# Edits to a minibinder against a bacterial DUF4258 domain-containing protein

The target was a bacterial DUF4258 domain-containing protein.

Target sequence: MKEIVQDQYGNTVYLTDERWAHIVKRHALLKDRKSDVLKTVRAGKRRQDAAHLDTFSYLKAFANLPFGYTHIKAIVIFREKDGKPNNFVMTAYPTTKR

Starting minibinder sequence: SPEAIRRLLNYLRRARAQLQAFYEQPLEEGSGAAADRLADFFEVNDKEKEALQEQLSPRERREAMRMFRAEQ

Predicted starting complex, target first:
Amino acid sequence: MKEIVQDQYGNTVYLTDERWAHIVKRHALLKDRKSDVLKTVRAGKRRQDAAHLDTFSYLKAFANLPFGYTHIKAIVIFREKDGKPNNFVMTAYPTTKR
Amino acid sequence: SPEAIRRLLNYLRRARAQLQAFYEQPLEEGSGAAADRLADFFEVNDKEKEALQEQLSPRERREAMRMFRAEQ
Repeated sequence: MKEIVQDQYGNTVYLTDERWAHIVKRHALLKDRKSDVLKTVRAGKRRQDAAHLDTFSYLKAFANLPFGYTHIKAIVIFREKDGKPNNFVMTAYPTTKR
Repeated sequence: SPEAIRRLLNYLRRARAQLQAFYEQPLEEGSGAAADRLADFFEVNDKEKEALQEQLSPRERREAMRMFRAEQ
């Protein structure tokens, strides 16, 4: 099972239940914020990783994050399968960086 | 400083090595133990990268990137 979102550039990105379980296991405070992780991909600032050209980060500010966190960052891998886009959320985590 | 540039270069080298190992595995949806390790690597090293970049001027960051690309 997976959630599907589209970013501001028209890229389709999916988040699987398996990757979501990993995110929650590492970051329990995100347990009830799956929609915020998806919003981060949908509306966050996208940046290409300098060392992994197929890897992009998405960063979005959120109110009411606990423990002094201010943003959620999502890491998305852009690949192809059978000539078609295959873009998936690898992980997400809270952060204080803008 | 040359030390801060070197630390950023070391991060980029480690990140490149992790990508190589990741892509050498059959991975459809980014699942399994290899995906977990890569995800954890990005989080830990992204924080280290951000801390190092805050110690560098924009010129020094460009210098580090130039040096990294030249190693290719």

All structures and outcomes reported here were predicted computationally, and none was tested by experiment.

## A39Y and F42L

Once A39Y and F42L were introduced, the predicted interaction with the target weakened greatly. Both lay in the binder's second helix, where A39 had nestled against target H22, M90 and T91, and F42 against target H52, T55 and I75. The mutant could not be placed reliably. Tyrosine may have crowded one site while leucine underfilled the other.

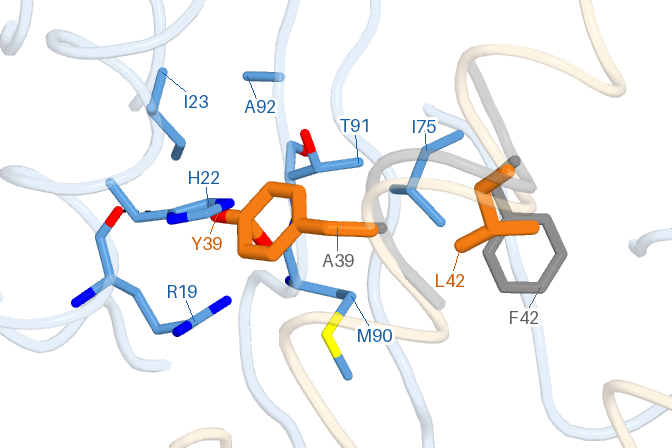
A39Y and F42L near target H22, I75, M90 and T91, with old side chains gray, new ones orange and target residues blue. Dashes in these pictures mark polar contacts in a single prediction; a bond that most other predictions lack is treated as absent in the text.

## A35L and A39I

With A35L and A39I, binding was likely to be far poorer. These alanines sat a helical turn apart, both touching target M90. No dependable binding arrangement emerged, suggesting that extra hydrophobic bulk held the helix away from the target.

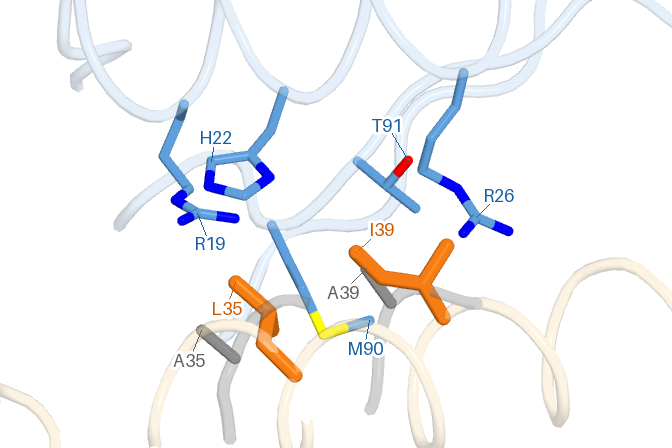
A35L and A39I near target H22, M90 and T91.

## E29D

After E29D, predicted affinity was about the same, and the edit was not kept. This binder loop residue only grazed target Y14 and T16, before and after. Shortening a peripheral side chain while preserving its charge apparently mattered little.

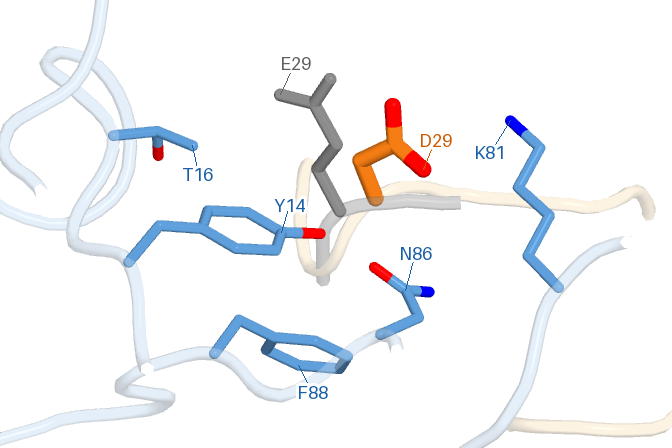
E29D near target Y14 and T16.

## F22L and A39V

Swapped into the working design, F22L and A39V impaired predicted binding. F22, in the binder's first helix, had shared target M90 with A39. The mutant's position was uncertain, and either the lost ring or the added branching could have been responsible.

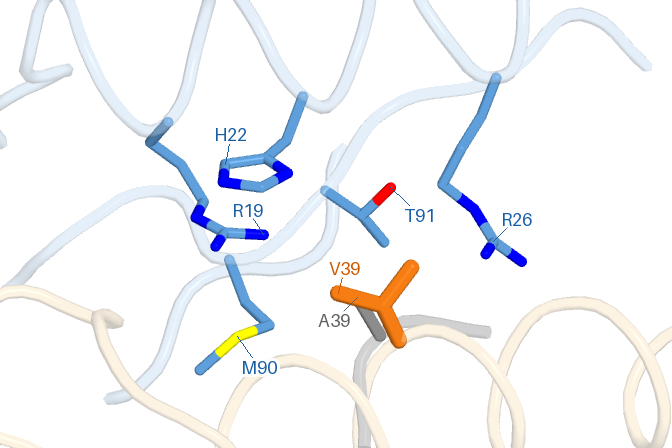
A39V near target H22, M90 and T91.

## G30E

The G30E mutant was predicted to bind about as strongly as the working design and was not adopted. The loop glycine's backbone had hydrogen-bonded to target R19; glutamate instead bonded to target Y14 and lay against it and F88. Binder F22 and A35 lost contact with target M90, while binder F42 and D46 gained packing, so gains and losses may have cancelled.

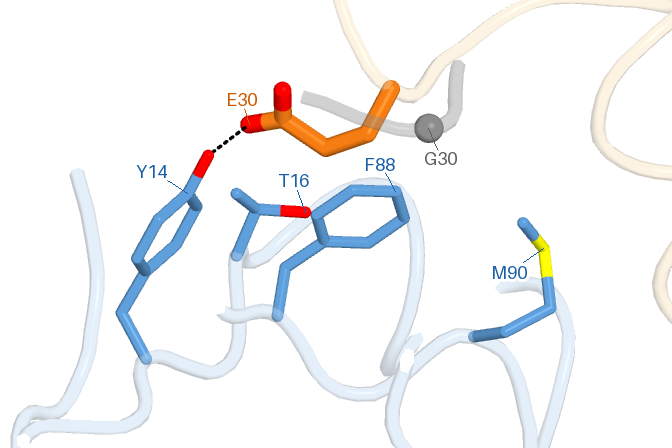
G30E near target Y14 and F88.

## G32E

The predicted effect of G32E was to weaken binding. This binder loop glycine had brushed target E18 and R19, and the mutant had no reliable placement. Glutamate may have been repelled by target E18, or may have restricted a backbone that needed glycine's freedom.

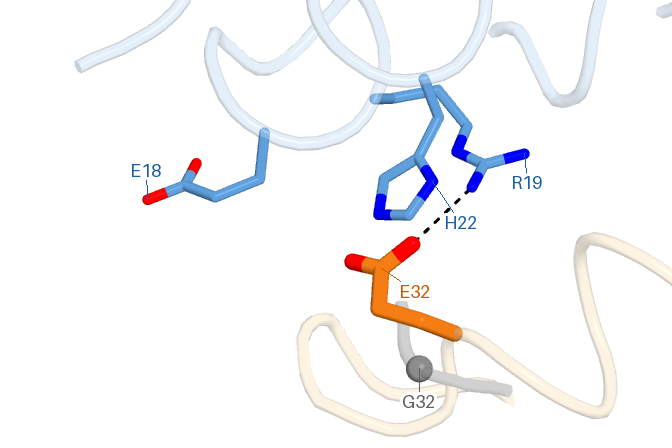
G32E near target E18 and R19.

## A39I

Once A39I was introduced alone, the modelled interaction weakened sharply. Alanine's fit against target H22, M90 and T91 gave way to an uncertain complex. This edit was therefore sufficient for a large loss, probably because the site had room for little more than a methyl group.

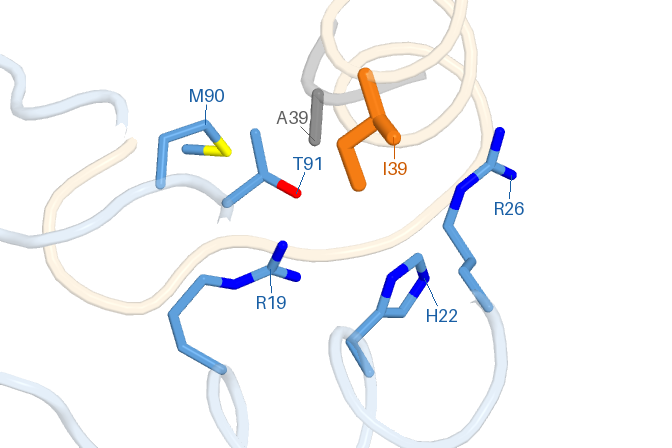
A39I near target H22, M90 and T91.

## R16N and A39K

With R16N and A39K, binding was expected to be much poorer. R16, in the binder's first helix, had only skimmed target A51 and H52, whereas A39 was closely packed. The mutant could not be positioned with confidence. A long, charged lysine at the alanine site was the likelier cause, though it was not tested alone.

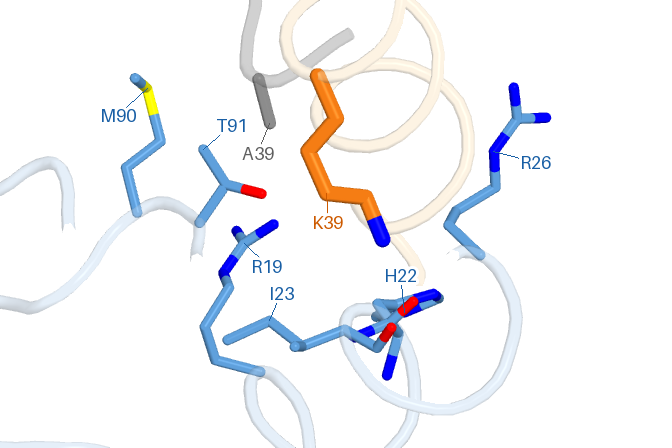
A39K near target H22, M90 and T91.

## D36E and F68Y

After D36E and F68Y, predicted affinity was lower. Binder D36 had formed a salt bridge with target R19 and a hydrogen bond with H22, close to the like-charged target E18. F68, in the binder's third helix, had rested against target A51. A longer acid or an added hydroxyl could have disturbed these fits, but the modelled complex was too uncertain to tell.

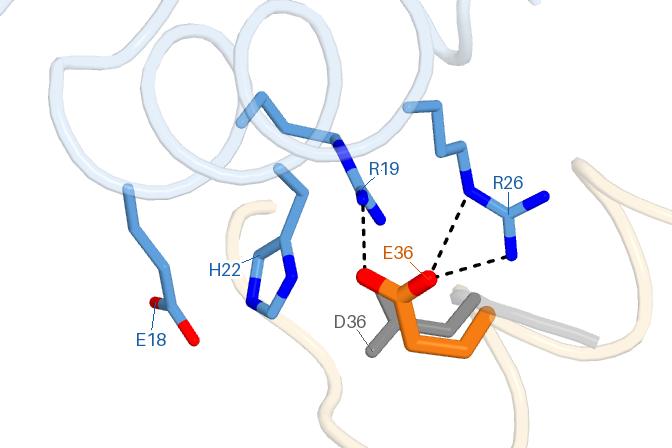
D36E near target E18, R19 and H22.

## D36Y and A39H

Introduced together, D36Y and A39H severely impaired predicted binding. The edits removed the binder charge that had paired with target R19 and put two rings where short side chains had met target H22. No credible arrangement was found, consistent with crowding along this face of the second helix.

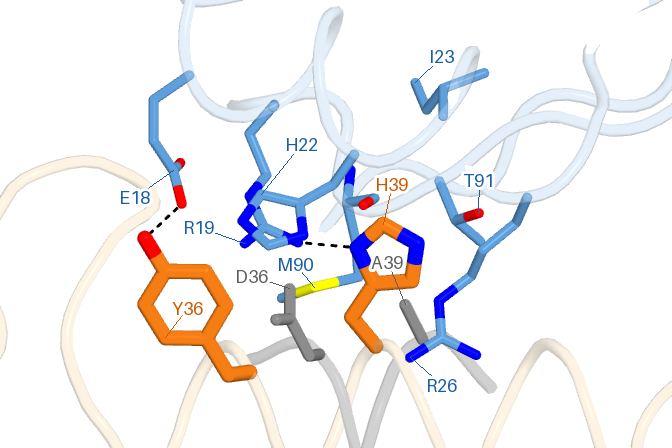
D36Y and A39H near target R19, H22, M90 and T91.

## G32Y and E54W

The mutant carrying G32Y and E54W was predicted to bind far less strongly than the working design and could not be placed reliably. Binder E54, in the second helix, had made no lasting target contact. As with G32E, a side chain at the loop glycine beside target E18 and R19 may have been unwelcome, although tryptophan could also have contributed.

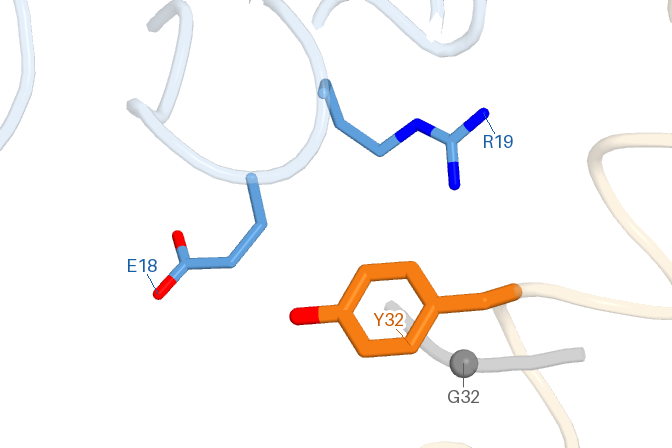
G32Y near target E18 and R19.

## Q53E

The predicted effect of Q53E was to strengthen binding greatly, and this mutant became the working design. Neither side chain at this second-helix position touched the target consistently, so direct contacts did not explain the gain. Elsewhere, binder L19 reached target T55, and binder Y23 settled against target D54 and hydrogen-bonded to its backbone, while binder D36 and F42 lost some packing. The added charge may have acted indirectly, through the binder's conformation or longer-range electrostatics.

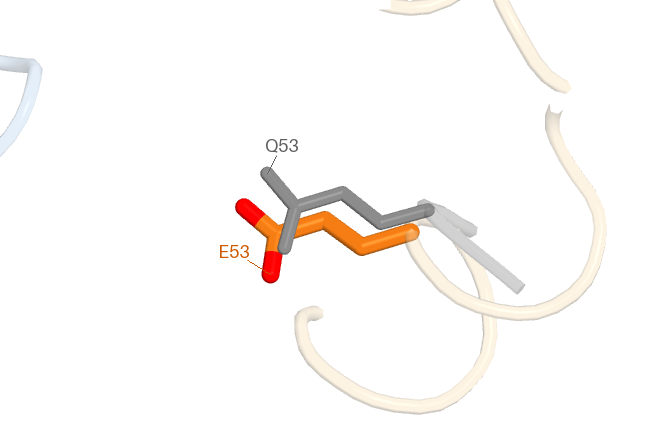
Q53E, with no target residue close enough to be drawn.

## Q25S and L38F

Once Q25S and L38F were introduced, the predicted interaction weakened considerably. The backbone of binder loop residue Q25 had hydrogen-bonded to target R79, which serine scarcely reached. In the second helix, phenylalanine kept leucine's contact with target M90 and added I77, but binder F22 lost target F88 and M90. The larger ring may have displaced its neighbour, though the edits were not separated.

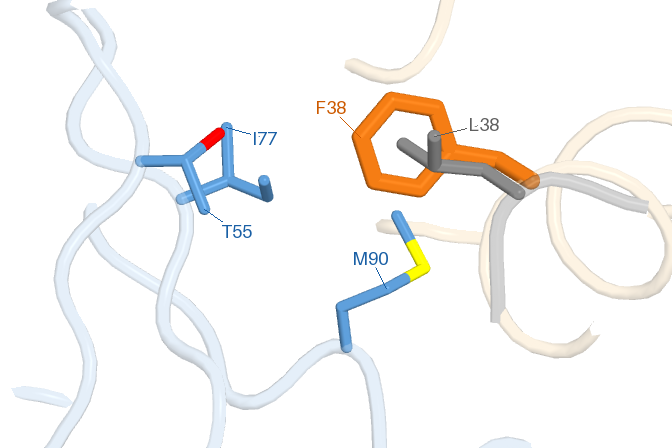
L38F near target T55, I77 and M90.

## Y23N

With Y23N, binding was likely to be far poorer. This first-helix tyrosine had lain against target H52, D54, I77 and R79, with hydrogen bonds to T55 and the D54 backbone, and from its own backbone to R79. Asparagine made only a hydrogen bond to target H52. A small polar group apparently could not replace a ring that both covered the surface and reached polar partners.

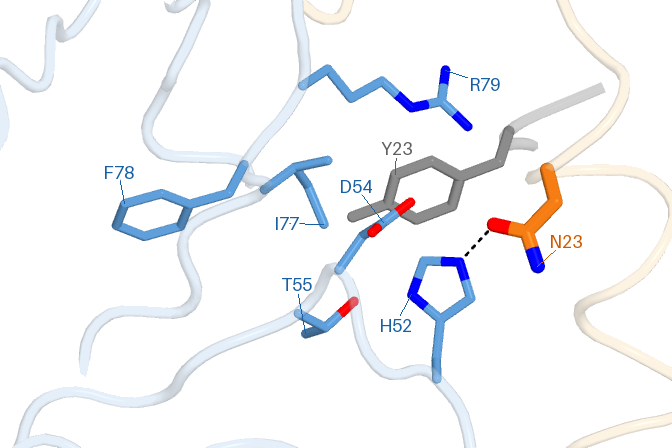
Y23N near target H52, D54, T55, I77 and R79.

## S31G and N45Y

After S31G and N45Y, predicted affinity was higher, and both joined Q53E in the working design. Binder loop position 31 only grazed target E18, as serine or glycine. In the second helix, N45 had lacked a steady partner, whereas tyrosine hydrogen-bonded to target D49 and lay against D49 and A51. This extension of the interface plausibly helped, but neither edit was tested alone. Binder F22 again lost target F88 and M90, suggesting that those contacts were dispensable.

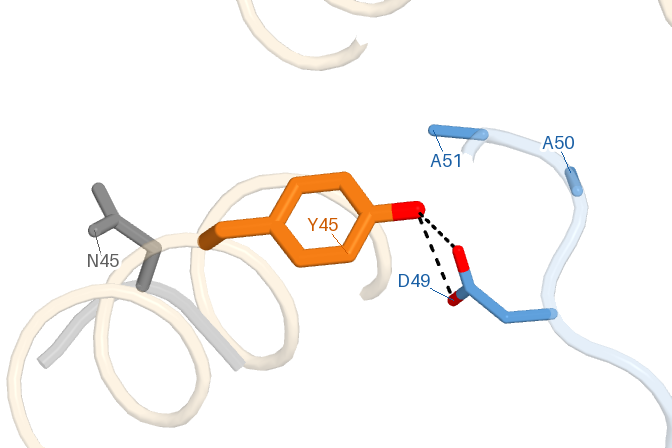
N45Y near target D49, A50 and A51.

## E28P and F42L

Swapped into the working design, E28P and F42L impaired predicted binding. Binder loop position 28 had no persistent target contact before or after. Binder F42 had spanned target D49, T55, I75 and M90, but leucine retained only M90, and new contacts from binder R16 did not make up the difference. Underfilling seemed a reasonable explanation, although proline might also have distorted the loop.

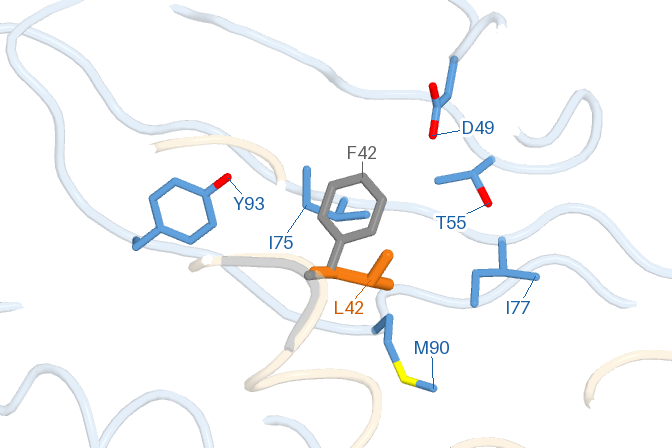
F42L near target D49, T55, I75 and M90.

## L27I and E50D

The mutant with L27I and E50D was predicted to bind less strongly than the working design. Binder loop residue 27 moved from target R79 to F88, while second-helix residue 50 kept its salt bridge with target K73. Binder Y23 lost its packing against target H52 and its hydrogen bond to T55, which may have mattered more than either edited residue's own contacts.

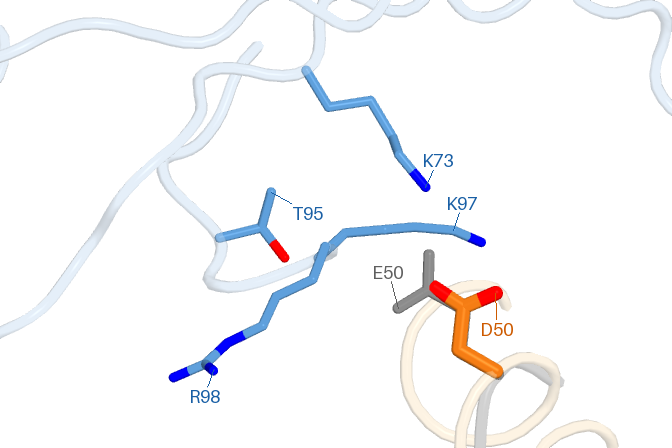
E50D near target K73 and K97.

## E50D

The predicted effect of E50D alone was to weaken binding. Aspartate still paired with target K73 and also touched K97. However, binder Y23 lost its hydrogen bonds to target T55 and R79, and binder K49 lost its salt bridge with target D49. The shorter acid may have held its partner only by shifting the binder.

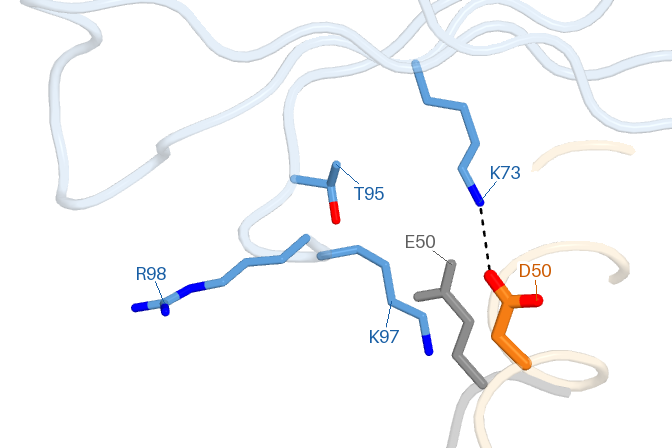
E50D near target K73, T95 and K97.

## L27I and D46V

Once L27I and D46V were introduced, the predicted interaction weakened. Isoleucine again met target F88 instead of R79. Binder D46, in the second helix, had formed a salt bridge with target K73 and a hydrogen bond with Y93, and valine hardly touched either. The salt bridge from binder K49 to target D49 also disappeared. Losing these polar interactions probably contributed, although neither edit was isolated.

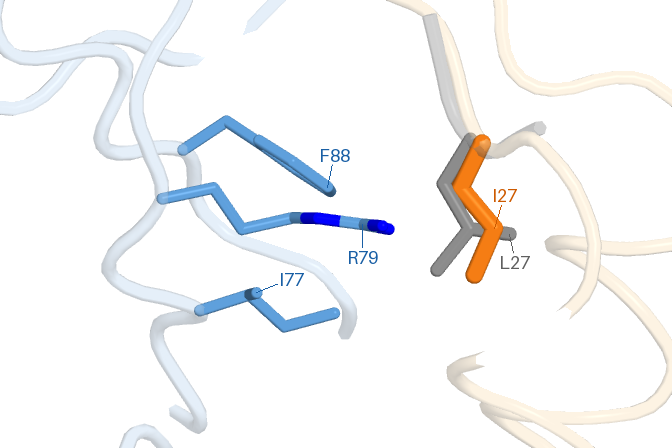
L27I near target I77, R79 and F88.

## The final design and the target's preferences

The best design overall carried S31G, N45Y and Q53E. It was predicted to bind far better than the starting design, with a confidently modelled interface.

Final sequence: SPEAIRRLLNYLRRARAQLQAFYEQPLEEGGGAAADRLADFFEVYDKEKEALEEQLSPRERREAMRMFRAEQ

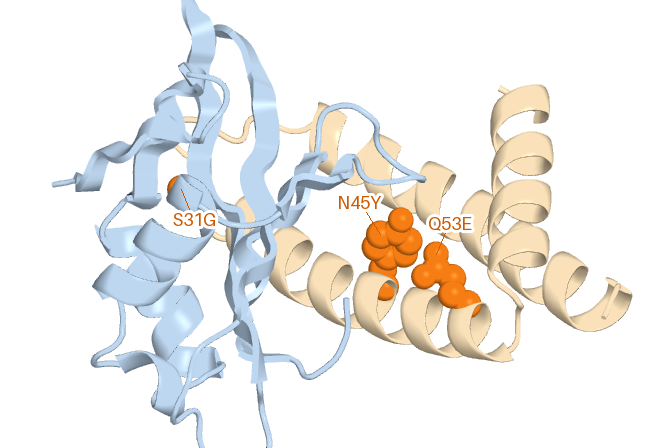
The final complex, with the target pale blue, the binder pale orange and side chains that differ from the start shown as orange spheres.

The predictions favored a binder whose second helix lay close to target M90 and T91, with alanine at binder position 39 and leucine beside it at 38. Aromatic side chains suited the broader surfaces: binder Y23 against target H52, T55 and I77, F42 across target T55, I75 and M90, and Y45 at target D49 and A51. The evidence for Y23 and A39 was the most direct, since each was replaced alone.

Around this core, the models favored matched charges. Binder D36 paired with target R19, D40 with R26, D46 and E50 with K73, E54 with K97, and K49 with D49. Reach appeared to matter as well, since glutamate outperformed aspartate at binder position 50. Glutamate was also strongly favored at binder position 53, despite making no steady contact.

The changes to avoid, according to the predictions, were enlarging binder A39, adding a side chain at G32, replacing Y23 with a small polar residue and shortening E50. On weaker evidence from paired edits, it was also preferable to retain binder L27, D36, F42 and D46. Binder loop positions 29 and 30 tolerated the acidic replacements tried, but gained nothing from them.